Tuning a minibinder against SpoVG

The target is the putative septation protein SpoVG from Bacillota: MTITDIRVRKIYPTGKMRGIVSVTFDDEFVVHDIKVIEGQNGFFIAMPSRKTPEGEFKDICHPIKSEMRKMMQDAVLAAYDEAAKAQKEEENNQDQENESHTLEVDYEEE

The starting binder is a helical protein of 93 residues: QPPKSFAEMSPAEAEELAQYLKEKAYAIEVMELGEAADYVPEAEINRRVFRHFVRIARRKGYSARDATRALIRALRGKNPRLARAFARLLRQL

In silico complex, binder last:
């Protein structure tokens, strides 16, 4: 199976859960709700999961082979990092422009 | 992901598997607790990792006890603290 598209659906600026990602395989199958997690030793991904009646989380789907798990993780984290950097640069540029006008509008509560 | 044969697991494979299972356990705590995930006791994390490992071993047709002994043996040199935690948990099976 080959990754043919990666869509970073959400980027959270704070907290341990940093993003939500969708991955398309072979232009035919999409997995939603892959999570980007900031761990104590770096970023990693978590597969979509559901909560059982006992309160545990179980993966809905997962890669079987280590090579596929690593390939998926590397690809998703690269896409996340690129998207997060682009969003941060856009926010910094907007903050600089807004700093020259920050005290004018009702919706900015500083 | 567990290796194909637990009996032939190298220390590097054991450490990789242990790291993978710790990441999964931590992700669960993040979904439950958010920022407080870092305050979960190590023993609780180790219990979740052990439960997950046992489930994987049984699904692949291995004795949980034998697979755990192989993991402990492989970890002893690089992660003796985790190896001891698994040895304690194994006695509770």
């Amino acid at each position: 199976m080959t990754i043919t598209d990666i869509r970073v659906r959400k980027i959270y600026p704070t907290g341990k859960m940093r993003g939500i990602v969708s991955v398309t395989f072979d232009d035919e199958f999409v997995v939603h709700d892959i999570k980007v997690i900031e761990g104590q030793n770096g970023f990693f991904i978590a597969m979509p999961s559901r909560k059982t009646p006992e309160g545990e989380f179980k993966d809905i789907c997962h890669p079987i082979k280590s090579e596929m798990r690593k390939m998926m993780q590397d690809a998703v984290l690269a896409a996340y990092d690129e998207a997060a950097k682009a969003q941060k640069e856009e926010e910094n540029n907007q903050d600089q422009e807004n700093e020259s006008h920050t005290l004018e509008v009702d919706y900015e509560e500083e | 992901q567990p290796p194909k044969s637990f009996a032939e697991m190298s220390p590097a494979e054991a450490e990789e598997l242990a790291q993978y299972l710790k990441e999964k356990a931590y992700a669960i705590e993040v979904m439950e607790l958010g920022e407080a995930a870092d305050y979960v006791p190590e023993a609780e994390i180790n219990r979740r990792v052990f439960r997950h490992f046992v489930r994987i071993a049984r699904r692949k047709g291995y004795s949980a006890r034998d697979a755990t002994r192989a993991l402990i043996r492989a970890l002893r040199g690089k992660n003796p603290r985790l190896a001891r935690a698994f040895a304690r948990l194994l006695r509770q099976l």

The site is built mainly from target strands, which present Ile37, Phe44 and Phe57 among the charged Lys35, Lys51, Glu56 and Asp59. Loops around Lys16 and Gln40 and a helix bearing Arg69 border it. All structures and binding effects here are computed, not measured. Each candidate mutates the binder and is compared with the working design, the best one so far.

Would a candidate with Gln1→Tyr, Val30→Tyr and Arg51→Tyr bind better or worse than the starting design?

Result: Worse, by prediction, so the start remains the working design. Gln1 lay against target Ile64, Val30 against target Lys16, Met17 and Ile37, and Arg51 paired with target Glu56. The candidate has no reliable docking position, so its contacts cannot show which tyrosine is responsible.

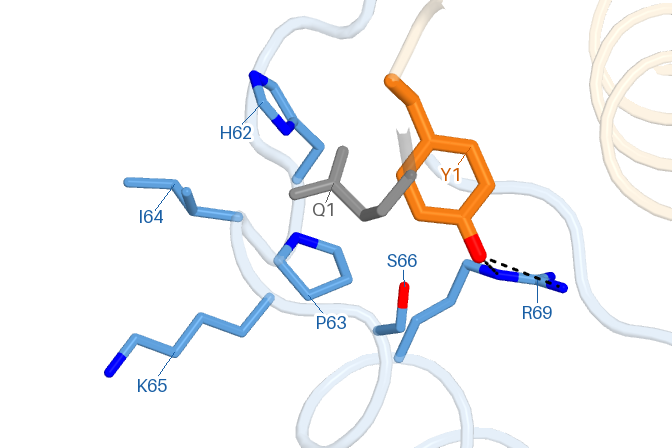
Gln1→Tyr near target Pro63 and Ile64, with the old side chain gray, the new one orange and target residues blue. Here and below, any dashes link polar atoms that lie close in one sampled model; the text follows the consensus of the predictions, so the two can differ.

Compare the Ile28→Asp candidate with the working design: which binds more tightly?

Result: The candidate is predicted to bind far more tightly and becomes the working design. Position 28, in the first helix, rests on target Phe57 with either side chain. Elsewhere, binder Lys24 and Tyr26 gain hydrogen bonds to the backbone of target Phe57 and Glu38, and binder Glu35 gains one to target Tyr12. Salt bridges to target Arg69 and Lys16 are lost. The short aspartate may let the helix settle differently.

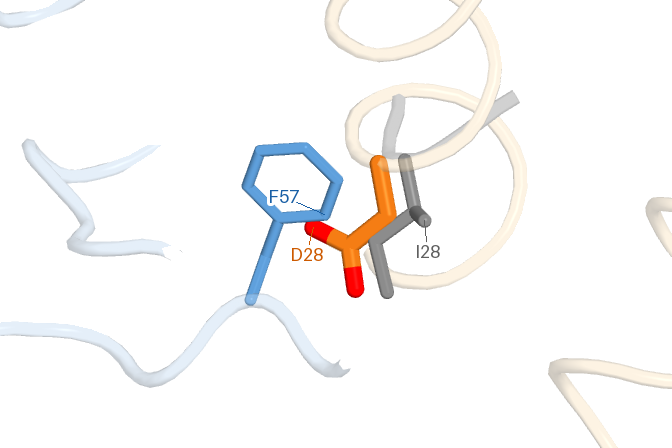
Ile28→Asp beside target Phe57.

If Gln19→Val, Tyr26→Phe and Glu29→Phe went into the binder, would the complex be more or less stable?

Result: Far less stable in the model, and the set is dropped. Positions 19 and 29 make no lasting target contact before or after. Phe26 keeps the tyrosine's packing and adds target Lys16, but has no hydrogen bond to target Glu38. Binder Glu32 also loses its salt bridge to target Lys51. This candidate cannot separate the three effects.

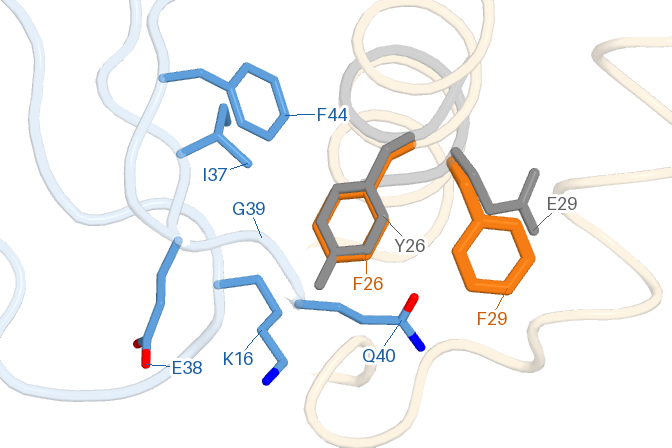
Tyr26→Phe and Glu29→Phe, with target Ile37, Glu38 and Phe44.

Would Glu23→Asp, Glu32→Asp and Glu35→Gln be worth keeping for binding purposes?

Result: Not especially; predicted binding barely changes, and they are left out. The shorter acids do the same jobs, Asp23 against target Phe44 and Asp32 paired with target Lys51. Gln35 trades a hydrogen bond to target Tyr12 for bonds to the backbone of target Thr14 and Met17.

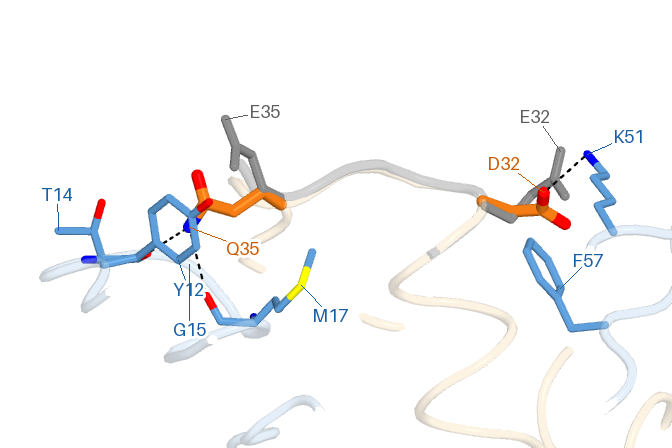
Glu35→Gln and Glu32→Asp, with target Tyr12, Met17 and Lys51.

Suppose Glu29→Phe were introduced alone. What would happen to binding?

Result: It is predicted to weaken sharply, so Glu29 stays. Neither side chain holds on to the target, yet the salt bridge from binder Glu32 to target Lys51 disappears again. Replacing a charge with a large hydrophobic ring may disturb the first helix indirectly. This mutation could be enough to explain the earlier loss with Gln19→Val and Tyr26→Phe.

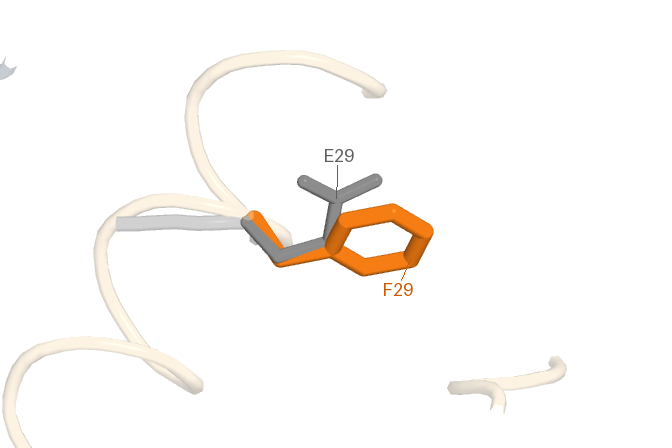
Glu29→Phe, with no target residue close enough to draw.

Would a candidate with Tyr20→His, Ala37→Lys and Glu42→Asp bind better or worse than the working design?

Result: Far worse, by prediction, and it is set aside. His20 gains a hydrogen bond to target Arg69, which the tyrosine only grazed, and Asp42 brushes target Gln40. However, Lys37 loses the alanine's backbone hydrogen bond to target Lys16. Charge repulsion between the lysines is one possible cause.

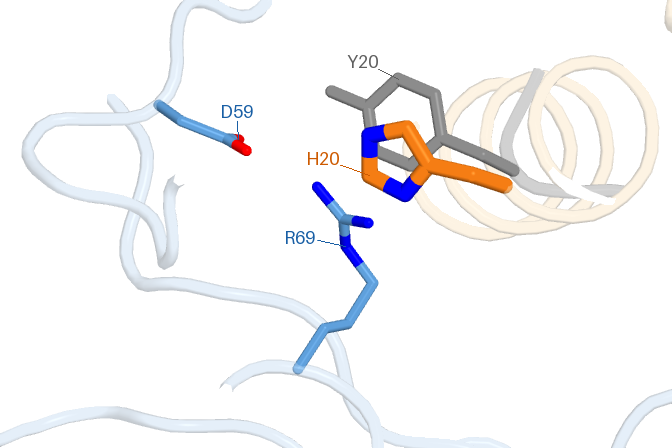
Tyr20→His near target Asp59 and Arg69.

Compare a candidate carrying Tyr26→Leu, Val30→Phe and Glu42→Tyr with the working design: which binds more tightly?

Result: The working design, by a wide predicted margin. Tyr26 covered target Ile37, Gly39 and Phe44, with Val30 packed alongside, while Glu42 had no steady partner. The model cannot place the candidate with confidence. Removing one ring and adding another nearby may spoil the fit.

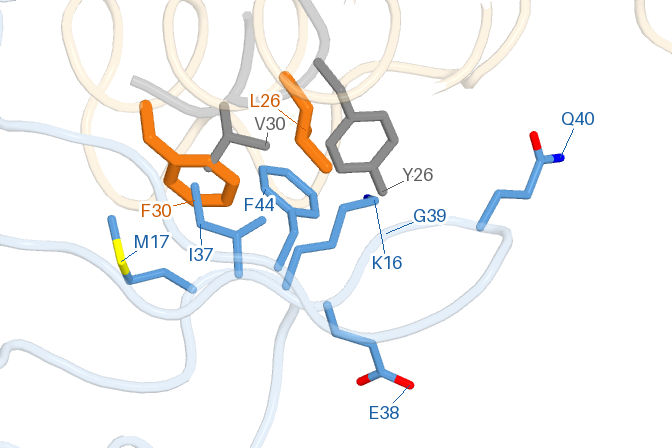
Tyr26→Leu and Val30→Phe, with target Met17, Ile37 and Phe44.

If Glu23→Tyr, Lys24→Arg and Arg88→Lys went in, would the complex be more or less stable?

Result: Much less stable, as modelled, so none is kept. Glu23 lay on target Phe44, and Lys24 linked target Asp59 and the backbone of target Phe57. Arg88 had no regular contact. Again no dependable complex emerges, leaving the cause open.

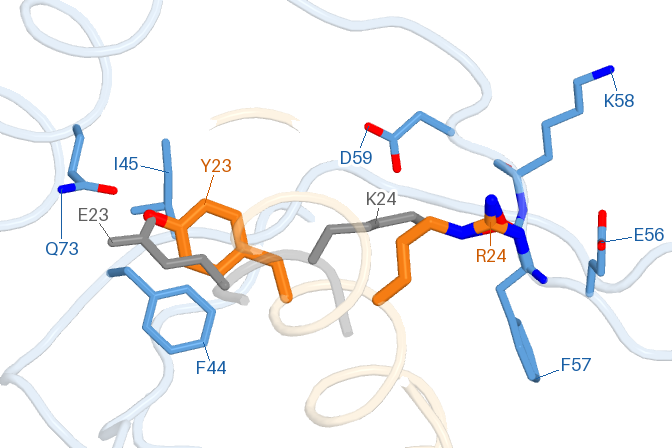
Lys24→Arg and Glu23→Tyr, with target Phe44, Phe57 and Asp59.

Would Tyr26→Trp be worth keeping?

Result: No, predicted binding declines with it. Tryptophan preserves the hydrogen bond to target Glu38 and reaches target Lys16 and Gln40, but leaves target Ile37. The larger ring seems to fit this patch less well, despite its new neighbours.

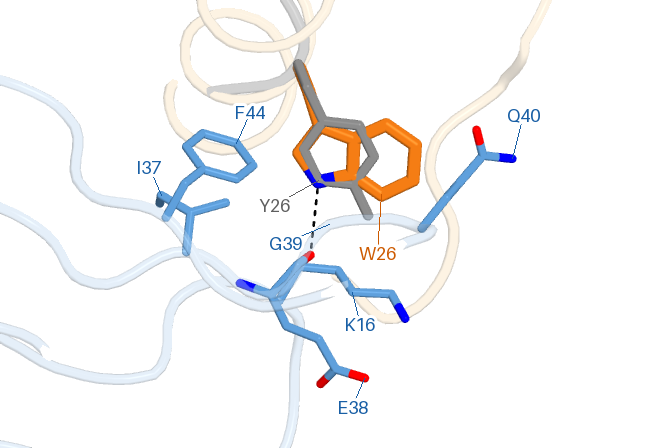
Tyr26→Trp among target Lys16, Ile37, Gln40 and Phe44.

Suppose Glu35→Leu were introduced. What would happen to binding?

Result: Little change is predicted, and the working design stands. In the second helix, leucine gives up the hydrogen bond to target Tyr12 but packs against both that ring and target Met17. Together with the glutamine candidate, this suggests that position 35 needs no charge.

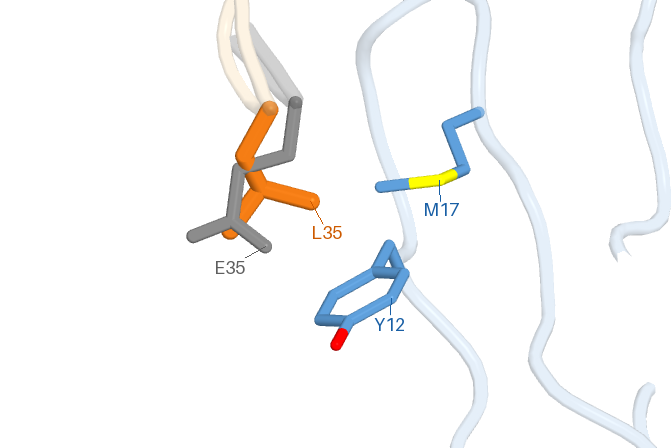
Glu35→Leu beside target Tyr12 and Met17.

Would a candidate with Lys24→Arg, Glu32→Asp and Glu42→Asp bind better or worse?

Result: Far worse in the prediction, so it is dropped. Arg24 keeps the salt bridge to target Asp59 but loses the hydrogen bond to the backbone of target Phe57. Asp32 holds its contacts, and Asp42 gains a hydrogen bond to target Gln40. Arginine's broad tip may fit less well than lysine's, although Asp42 has also appeared in another large loss, and neither is tested alone.

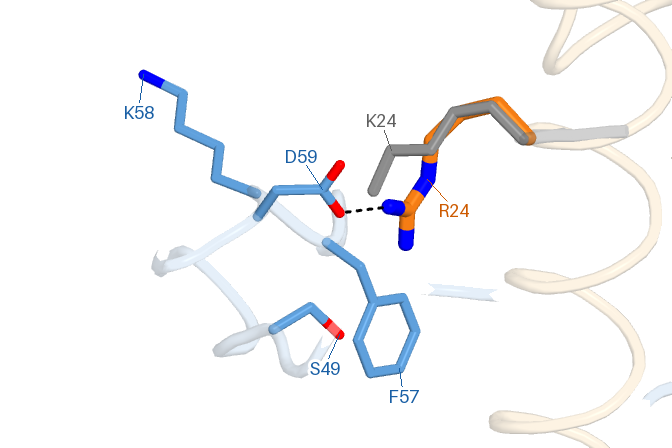
Lys24→Arg near target Phe57 and Asp59.

Compare a candidate carrying Glu16→Gln, Met31→Ala and Glu32→Arg with the working design: which binds more tightly?

Result: The working design does, by prediction, and it stays. Gln16 loses a hydrogen bond to target Ser66, and Ala31 still touches target Phe57 but no longer reaches target Lys35. Arg32 puts a positive charge where an acid paired with target Lys51. Any of these could contribute.

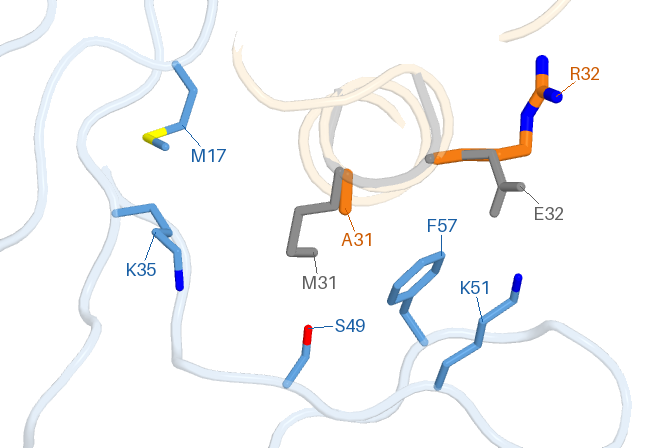
Met31→Ala and Glu32→Arg, with target Lys35, Lys51 and Phe57.

If Asp38→Ser went in, would the complex be more or less stable?

Result: About equally stable in the model, so Asp38 stays. The aspartate bonded to the backbone of target Gly15, whereas serine only skims that loop. This hydrogen bond appears to contribute little.

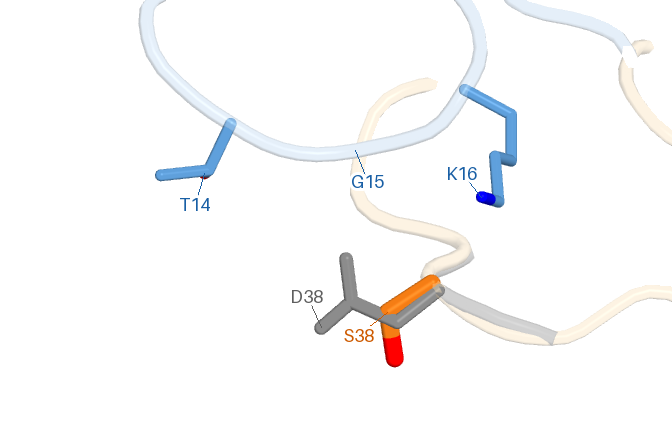
Asp38→Ser beside target Gly15 and Lys16.

Would Arg55→Ala be worth keeping?

Result: Not especially; predicted binding is much the same, and it is not adopted. Alanine removes a salt bridge from the third helix to target Glu56. Such pairs can be worth little when water solvates the separated charges well, which may apply here.

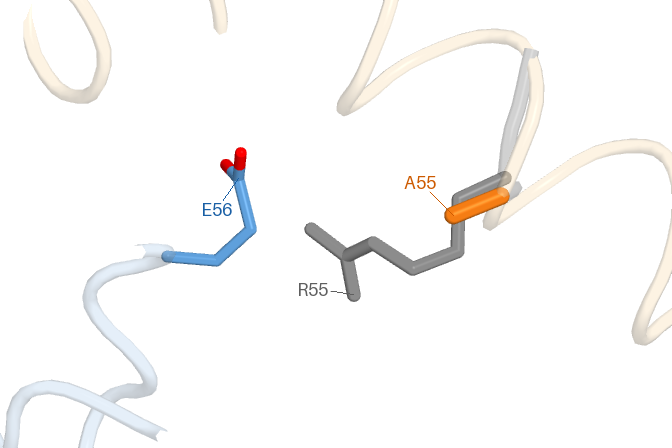
Arg55→Ala near target Glu56.

Suppose Tyr26→Phe, Glu35→Pro and Lys60→Met were introduced. What would happen to binding?

Result: It is predicted to improve greatly, and this becomes the working design. Phe26 gives up the hydrogen bond to target Glu38 but, unlike tryptophan, keeps target Ile37 while adding target Lys16 and Gln40. Pro35 lets go of target Tyr12, and position 60 stays out of contact. Binder Glu16 regains its salt bridge to target Arg69, Lys22 bonds to target Gln40, and Ala27 settles on target Phe44. Better ring packing or a stiffer second helix may help, but the credit belongs to the set.

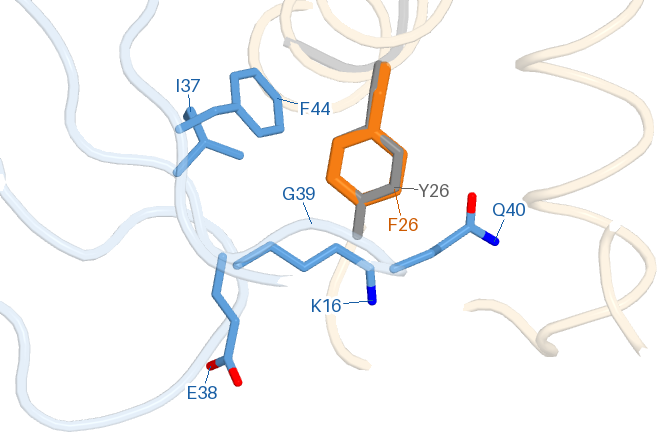
Tyr26→Phe among target Lys16, Ile37, Gly39, Gln40 and Phe44.

Would a candidate with Asp28→Phe, Ala37→Val and Asn79→Gln bind better or worse?

Result: Worse, by prediction, and it is set aside. Phe28 packs against target Phe57 and Lys58, but binder Lys24 loses its bond to the Phe57 backbone. Val37 and Gln79 exchange hydrogen bonds for simple packing, on target Lys16 and Asn41 respectively. The outcome is consistent with a preference for a short polar residue at 28, without isolating it.

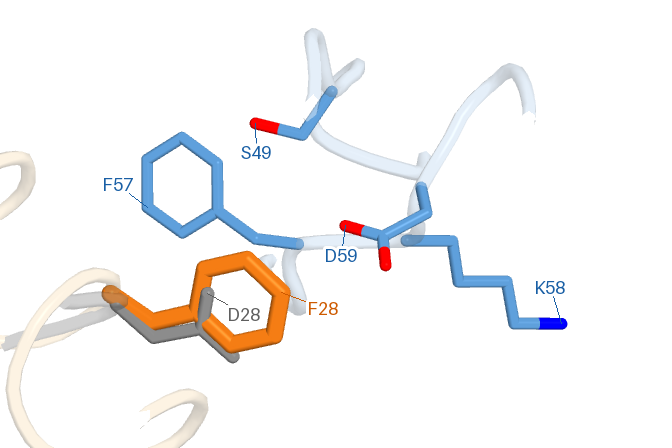
Asp28→Phe near target Phe57 and Lys58.

Compare the Lys22→His candidate with the working design: which binds more tightly?

Result: Neither; the predictions look equivalent, and Lys22 stays. Both side chains form a hydrogen bond with target Gln40, which suggests that a full positive charge is unnecessary.

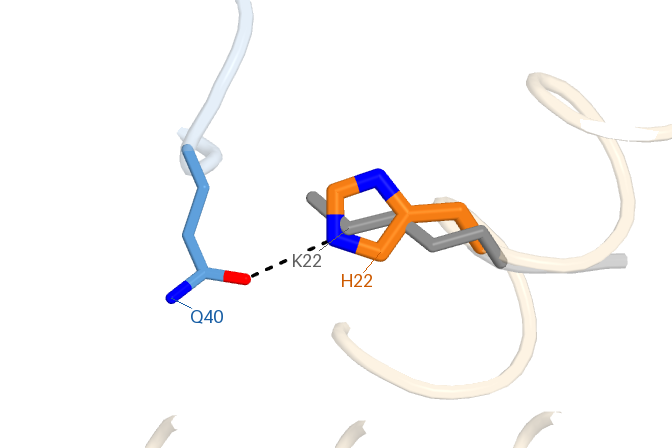
Lys22→His beside target Gln40.

The best design carries Tyr26→Phe, Ile28→Asp, Glu35→Pro and Lys60→Met. It has a confidently modelled interface and is predicted to bind far better than the start.

Its sequence is: QPPKSFAEMSPAEAEELAQYLKEKAFADEVMELGPAADYVPEAEINRRVFRHFVRIARRMGYSARDATRALIRALRGKNPRLARAFARLLRQL

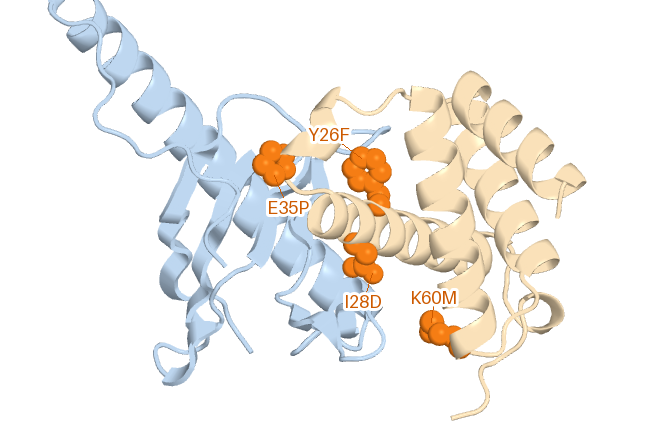
The final complex, with the target pale blue, the binder pale orange and side chains that differ from the start as orange spheres.

The predictions favor an interface carried by the binder's first helix. They point to a single aromatic ring at 26 over target Ile37 and Phe44, aspartate at 28 beside target Phe57, and hydrophobic packing from Val30 and Met31. Around these, they support lysine at 24 for target Asp59 and the Phe57 backbone, an acid at 32 for target Lys51, and a small residue at 37 by target Lys16. Positions 22, 35, 38 and 55 tolerate the replacements tried.

The clearest mutations to avoid are tryptophan at 26 and phenylalanine at 29, even though position 29 makes no steady target contact. Arginine at 24 or 32, aromatic rings at 30 and aspartate at 42 also appear disfavored, but that evidence comes only from combined mutations.